# Tuning a nanobody against a Bacillus restriction endonuclease

The target is a restriction endonuclease, a DNA-cutting enzyme, from Bacillus. The sequence used may be just one domain of it.

Target: MEQKIICFSACSSEAYKNFQESVEQPVSVNQLGKNIKVAIQEVDSSLDSVSIWAMRYSPKNQKLWEKIDEGDIALFYGNRKFISYGKIIKTLMCEQTAKNIFGDTIYKLLIIMEKNKAVDQKRDKLWNTFKYSEIARIQGMMIPNIKVQNELLQLHNNNISSLLNDLLEIKDNVG

Starting nanobody: DVQLQASGGGSVQAGGSLRLSCVASQNILSFYSMGWYRQVPGSQRERVALISSVLIDYAGSVEGRFTISRDNAKNSIYLQMNNLKPEDSAVYYCRAKGFLSYWGQGTQVTVSS

This is the structural model for those sequences.
Amino acid sequence: MEQKIICFSACSSEAYKNFQESVEQPVSVNQLGKNIKVAIQEVDSSLDSVSIWAMRYSPKNQKLWEKIDEGDIALFYGNRKFISYGKIIKTLMCEQTAKNIFGDTIYKLLIIMEKNKAVDQKRDKLWNTFKYSEIARIQGMMIPNIKVQNELLQLHNNNISSLLNDLLEIKDNVG
Amino acid sequence: DVQLQASGGGSVQAGGSLRLSCVASQNILSFYSMGWYRQVPGSQRERVALISSVLIDYAGSVEGRFTISRDNAKNSIYLQMNNLKPEDSAVYYCRAKGFLSYWGQGTQVTVSS
Repeated sequence: MEQKIICFSACSSEAYKNFQESVEQPVSVNQLGKNIKVAIQEVDSSLDSVSIWAMRYSPKNQKLWEKIDEGDIALFYGNRKFISYGKIIKTLMCEQTAKNIFGDTIYKLLIIMEKNKAVDQKRDKLWNTFKYSEIARIQGMMIPNIKVQNELLQLHNNNISSLLNDLLEIKDNVG
Repeated sequence: DVQLQASGGGSVQAGGSLRLSCVASQNILSFYSMGWYRQVPGSQRERVALISSVLIDYAGSVEGRFTISRDNAKNSIYLQMNNLKPEDSAVYYCRAKGFLSYWGQGTQVTVSS
């Protein structure tokens, strides 16, 4: 049981704007505060920029946020499709960065990723694979059924990128 | 400087039990969470159990067999491992997660069939 795919909603106008400004457009590590820069460098000192997402602080959201592991794949949903994904490298609480990037210290449950890759894919394959109803929606953070993910990951030789490419119908071959 | 010392590993037969302990040099309430991880040579570390003020969570492979707990007065967390299987054989590490991460040195668990 290794990595997992985690879905995040960027569907509201505020969420989509935040997505564009901090996930789609990476944040420079050198412009972050010293303490958060050190925490990022603990993972990989070669990074010059990162994608940053956040959840509002609450006991419910903290419980979800604590289930995130380094190496998990963040998959963003907005504008009725999957729009980006990236590898999560660090989760931490930082009020100053929350204020600077998201305008309010309540967004202190930070999710720091390698620079995200853009995608433009309908949700159909993922929804069908996990047998979600067509009216199901991603509300904030959602972890697709982990038992199913682990079974599928085994079929992909424990290669999360291969599983992700399949779920998003991304073609691996050049021809 | 935070130090974590894990202990309680050893060899047992399948179906047996072990209890791991991890003591921190500082107040464990200052961390976001603490947890137990395990690693088999050649594989990535896998989170086995996590405990915080809002969550106790287990890997599916150990749910129902392992129990994480903490004793704040002793700055310690524990992992009670029951009905052990050969697949549980690994080096077990405790972790304290805050703004930075801290790891114990690990304790070997070996389960023979």

The site combines a helical patch around N35 and A39, another from P59 to K67, an acidic loop carrying D69 and E70, and a strand running through K90 to M93. Numbering is sequential along each chain and follows no antibody scheme.

All structures and binding outcomes here are computed, not measured. Each step mutates the baseline, meaning the best design so far.

## Step 1: S101M

The nanobody's S101, in CDR3, hydrogen-bonds through its backbone to the target's E42. Does S101M gain or lose predicted affinity?

Result: It loses a great deal of predicted affinity.

The complex cannot be modelled reliably, so the contacts offer no explanation. The starting design remains the baseline.

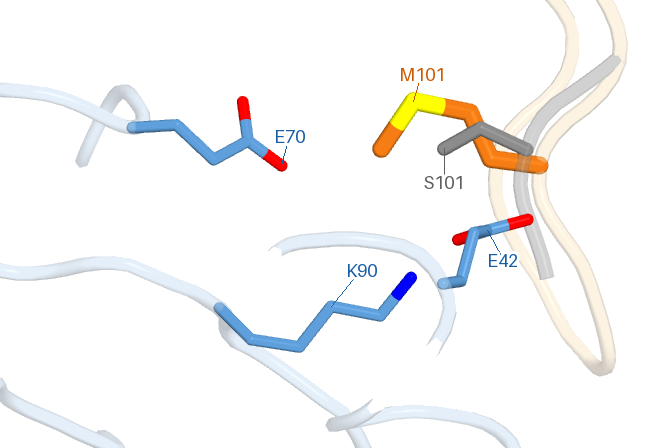
S101M overlaid on the baseline pose, with the old side chain gray, the new one orange, and target residues E42, E70 and K90 blue. Dashes in these pictures mark polar contacts in a single prediction; the discussion ignores those that don't recur across predictions.

## Step 2: F99E

F99, in CDR3, rests against the target's N35, I36, A39 and L92, and its backbone hydrogen-bonds to K90. How should F99E rank against the baseline?

Result: Below it in predicted binding, so the baseline stands.

Glutamate only grazes N35. The nanobody's Y32 also loses its hold on target L92 and M93, and its R95 ends up near the like-charged target K90. A carboxylate probably suits this largely nonpolar patch poorly.

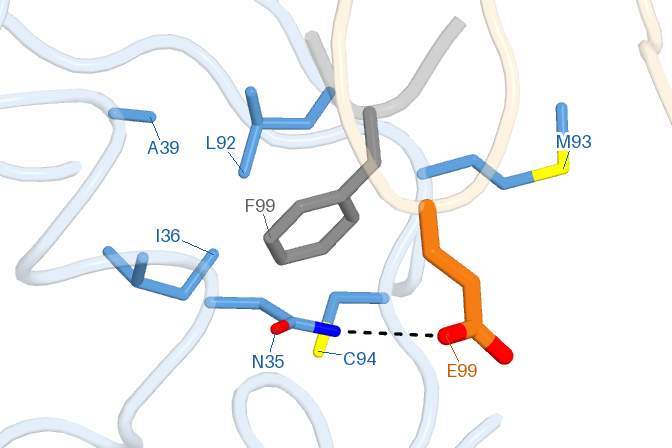
F99E beside target residues N35, I36, A39, L92, M93 and C94.

## Step 3: L50N

L50, in CDR2, just brushes the target's E66. Is L50N predicted to raise, lower or preserve binding?

Result: It lowers predicted binding sharply and is dropped.

No trustworthy pose emerges. So light a contact hardly explains the loss, though leucine may help support the nanobody's own binding surface.

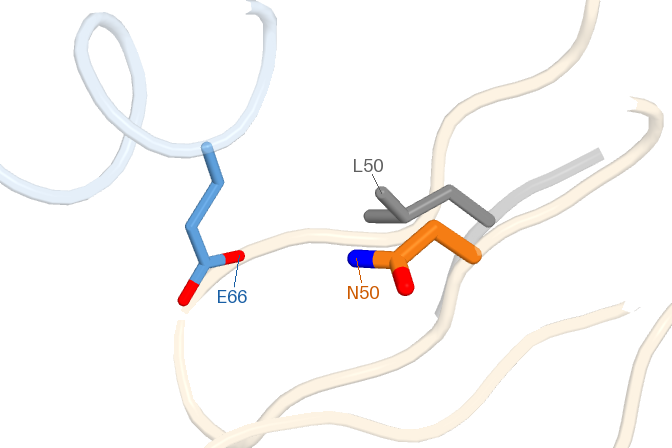
L50N beside target residue E66.

## Step 4: V54G

V54, in CDR2, sits against the target's P59, Q62 and K63. Does V54G leave predicted affinity intact?

Result: No, predicted affinity drops, and valine stays.

Glycine trades that packing for a backbone hydrogen bond to K63. Elsewhere, framework residues Y37 and R45 reach target M1 and E2, while the nanobody's E46 nears the like-charged E2. Losing the side chain against the helix is the likely cost.

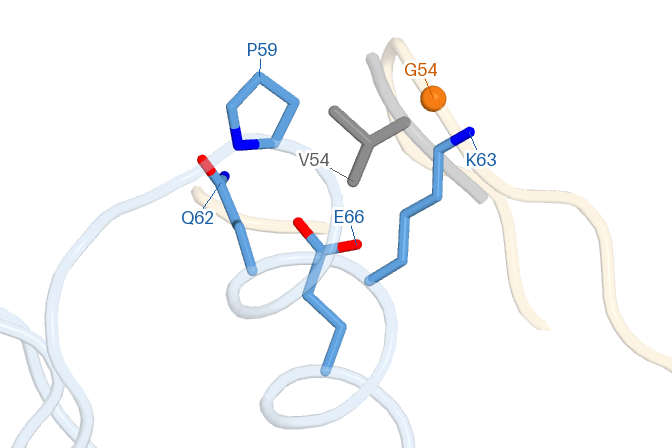
V54G beside target residues P59, Q62, K63 and E66.

## Step 5: S52N

S52, in CDR2, hydrogen-bonds to the target's E66. Does the model expect S52N to gain or lose affinity?

Result: A large loss is expected, and the baseline is unchanged.

The variant's placement is too uncertain to read contacts from. Asparagine can also donate a hydrogen bond, but its extra length may spoil a geometry that suits serine.

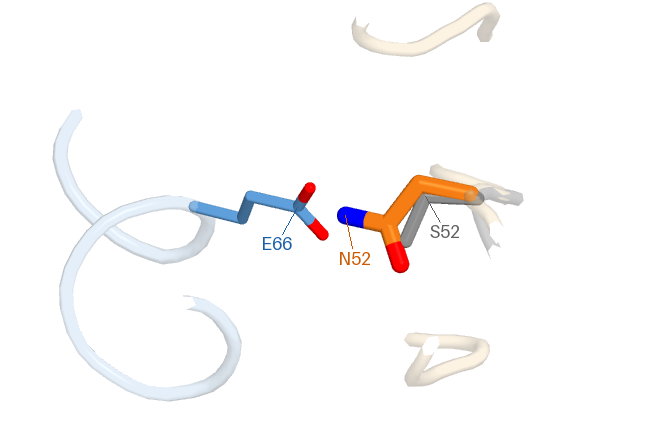
S52N overlaid on the baseline pose, near target residue E66.

## Step 6: V54L

Back in CDR2, V54 lies against the target's P59, Q62 and K63. Where should V54L rank relative to the baseline?

Result: Above it in predicted binding, so V54L becomes the baseline.

Leucine leans on Q62 and K63, giving up P59. The same framework contacts with target M1 and E2 appeared with glycine, so they cannot alone explain the gain. More likely, a longer nonpolar side chain fits better along the carbon stretches of Q62 and K63.

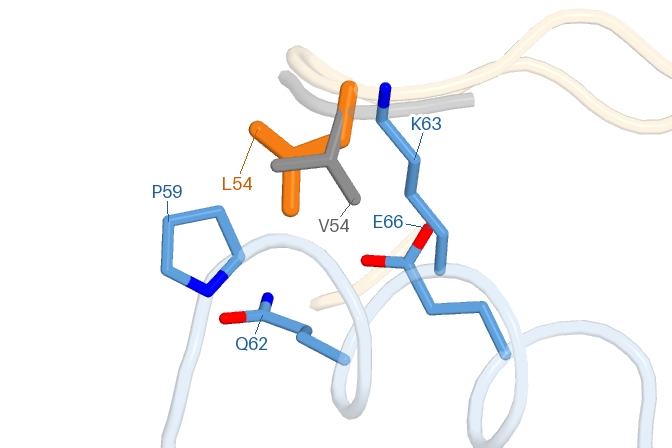
V54L beside target residues P59, Q62, K63 and E66.

## Step 7: S101W

S101 still makes its backbone hydrogen bond to the target's E42. Does S101W raise, lower or preserve predicted binding?

Result: It raises predicted binding and joins V54L in the baseline.

Tryptophan lies against target E70, K90 and T91 and hydrogen-bonds to the T91 backbone. The nanobody's K97 swaps its bond to T91 for a salt bridge with target D69, while Y37 gains contact with D69 and R45 with M1. Given the methionine result, the benefit probably comes from the indole's flat shape and NH donor rather than bulk alone.

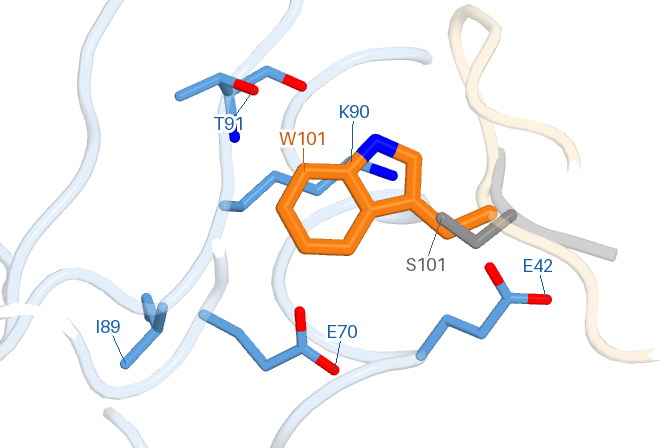
S101W beside target residues E42, E70, I89, K90 and T91.

## Step 8: F99M

F99 retains its contacts with the target's N35, I36, A39 and L92, plus its backbone bond to K90. Is predicted affinity intact after F99M?

Result: No, predicted affinity falls, and phenylalanine is kept.

Methionine skims the same residues and M93 without settling firmly against any. It is nonpolar, but a flexible chain probably fills this space less well than a rigid ring.

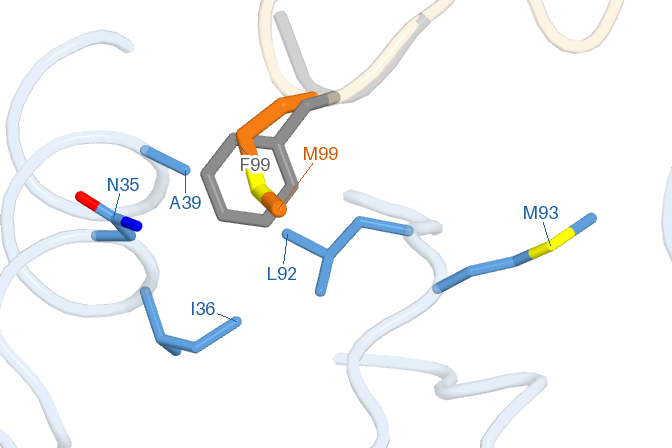
F99M beside target residues N35, I36, A39, L92 and M93.

## Step 9: F99E with L54 and W101

Glutamate again replaces F99, the ring lying among the target's N35, I36, A39 and L92. Does F99E gain or lose predicted affinity on this baseline?

Result: It loses heavily in the prediction and is discarded.

E99 makes only glancing contact with N35 and L92. The nanobody's Y32 slips off target L92, and its R45 off M1. L54 and W101 apparently cannot compensate for a charge in place of the ring.

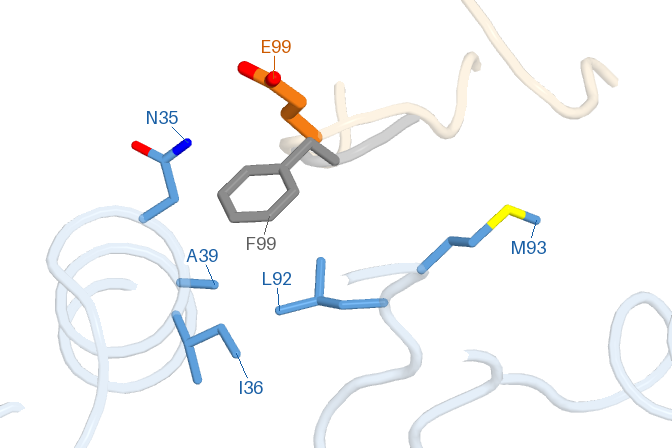
F99E beside target residues N35, I36, A39, L92 and M93.

## Step 10: R95T

R95, at the base of CDR3, forms salt bridges with the target's D69 and E70. How should R95T rank against the baseline?

Result: Far below it in predicted binding, so arginine stays.

The model finds no dependable arrangement for the complex. Threonine is short and neutral, so it presumably leaves the acidic loop without a key partner.

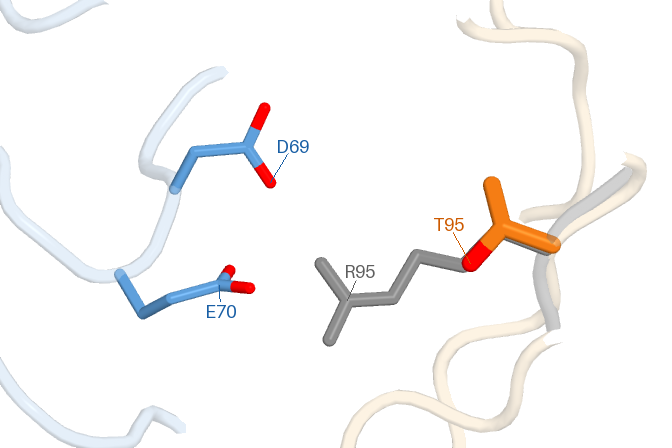
R95T overlaid on the baseline pose, near target residues D69 and E70.

## Step 11: Y32Q

Y32, in CDR1, nestles against the target's W65, L92 and M93 and hydrogen-bonds to the M93 backbone. Is Y32Q expected to raise, lower or preserve binding?

Result: It lowers expected binding greatly, and the baseline holds.

Glutamine keeps only W65. The nanobody's F99 also loses target L92, L55 loses K63, and K97 loses a bond to the I68 backbone, although Q44 gains one to the E2 backbone. The tyrosine ring likely braces a wider nonpolar cluster.

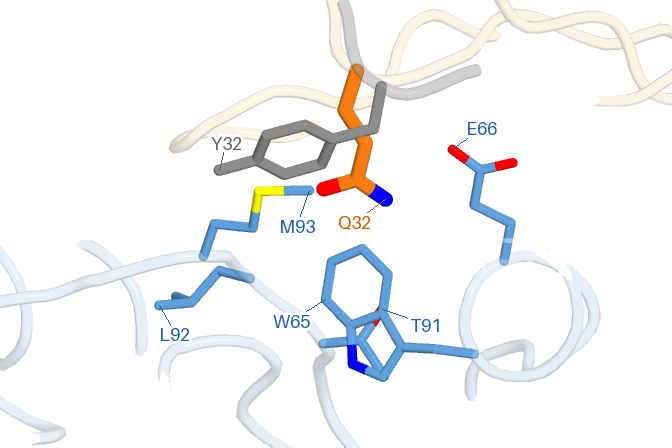
Y32Q beside target residues W65, E66, T91, L92 and M93.

## Step 12: G98L

G98, in CDR3, has only faint contact with the target's T91. Does G98L leave modelled affinity intact?

Result: No, modelled affinity drops steeply, and glycine is retained.

The pose is unreliable, and the contacts do not explain why. Glycine allows backbone angles that other residues resist, which this loop may need.

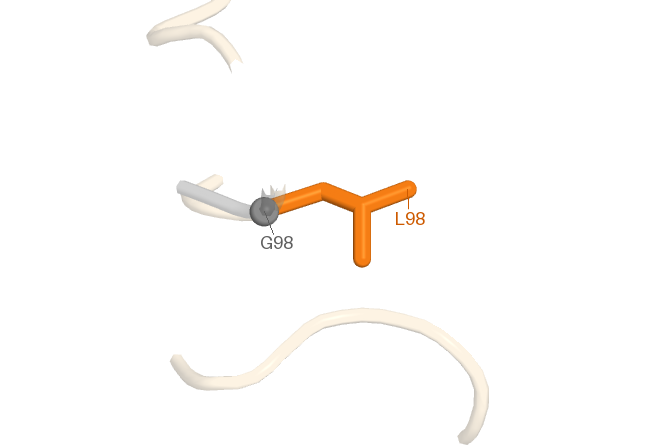
G98L, with no target residue close enough to be drawn.

## Step 13: G98K

Lysine now replaces the same glycine, which lightly touches the target's T91. Does G98K gain or lose predicted affinity?

Result: It loses a lot of predicted affinity and is set aside.

Again, no credible pose appears. Nonpolar and charged replacements fare alike, suggesting a constraint of space or loop shape.

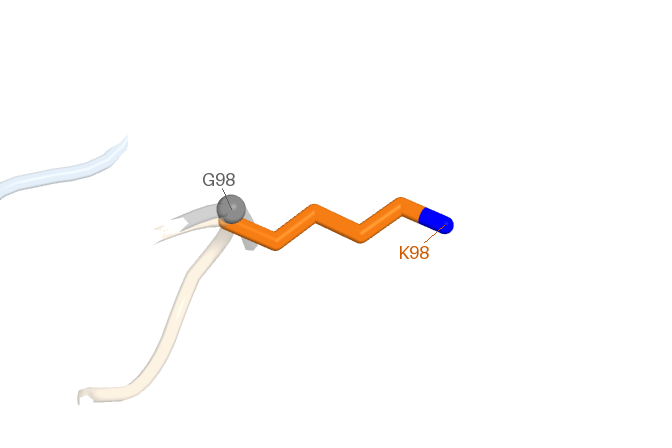
G98K overlaid on the baseline pose, with no target residue close enough to be drawn.

## Step 14: F99L

F99 spans the target's N35, I36, A39 and L92 and bonds to K90 through its backbone. Where should F99L rank against the baseline?

Result: Far below it in predicted binding, leaving the baseline as it is.

Leucine holds on to N35 alone. As with methionine, being nonpolar seems insufficient without the ring's reach and shape.

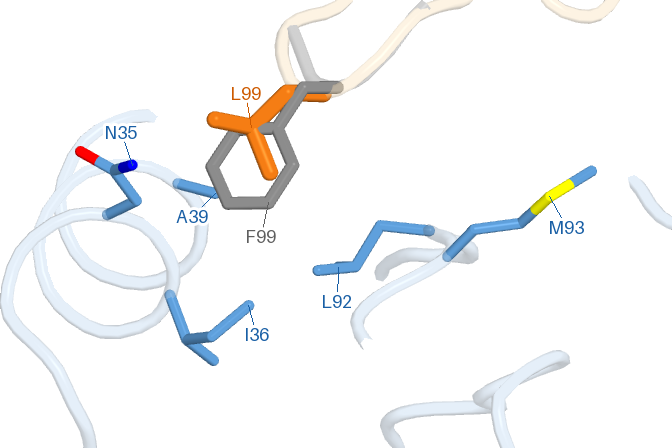
F99L beside target residues N35, I36, A39, L92 and M93.

## Step 15: W101Y

W101 lies against the target's E70, K90 and T91 and hydrogen-bonds to the T91 backbone. Does W101Y raise, lower or preserve predicted binding?

Result: It lowers predicted binding sharply, so tryptophan stays.

Tyrosine contacts K90 and L92, and the pose shifts. The nanobody's Y32 loses target W65, L92 and M93, while S33, L54 and K97 pick up E66, P59 and W65, respectively. Tyrosine probably cannot reproduce the indole's fit or its bond to T91.

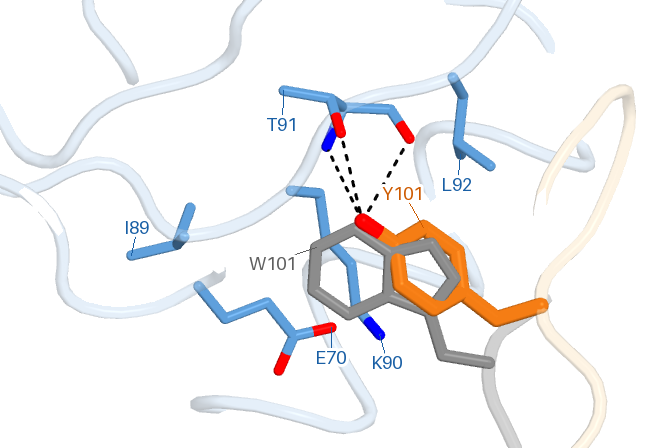
W101Y beside target residues E70, I89, K90, T91 and L92.

## The final design

The best design overall carries V54L and S101W. Its predicted binding is far better than the starting nanobody's, and its interface is modelled with confidence.

Final nanobody: DVQLQASGGGSVQAGGSLRLSCVASQNILSFYSMGWYRQVPGSQRERVALISSLLIDYAGSVEGRFTISRDNAKNSIYLQMNNLKPEDSAVYYCRAKGFLWYWGQGTQVTVSS

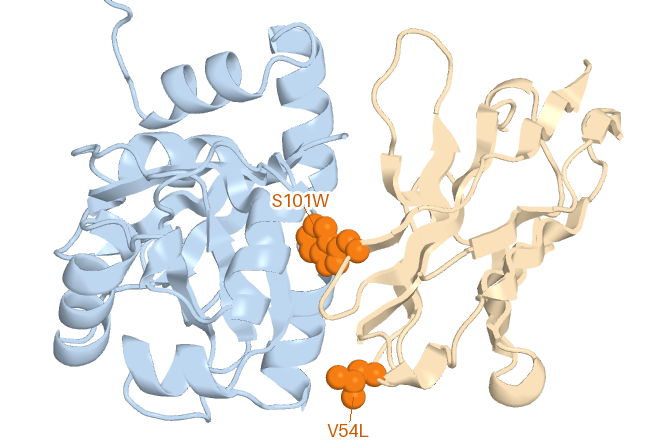
The final complex, with the target pale blue, the nanobody pale orange and the mutated side chains as orange spheres.

## What this target wants

The predictions favor three aromatic anchors on the nanobody: Y32 against target W65, L92 and M93; F99 across N35, I36, A39 and L92; and W101 beside E70, K90 and T91. Every replacement tried for these residues weakens predicted binding, even the aromatic swap W101Y.

They also favor positive charge facing the target's D69 and E70. The nanobody's R95 pairs with both, and R47 and K97 add salt bridges to D69, though only R95 was tested. In CDR2, leucine at 54 suits target Q62 and K63, and a small hydrogen-bonding serine at 52 suits E66.

The changes to avoid, according to these predictions, are a carboxylate or aliphatic chain at 99, a bulky side chain at 98, methionine at 101, glycine at 54, and asparagine at 50 or 52. Keep L50 and G98, even though they make little direct contact with the target.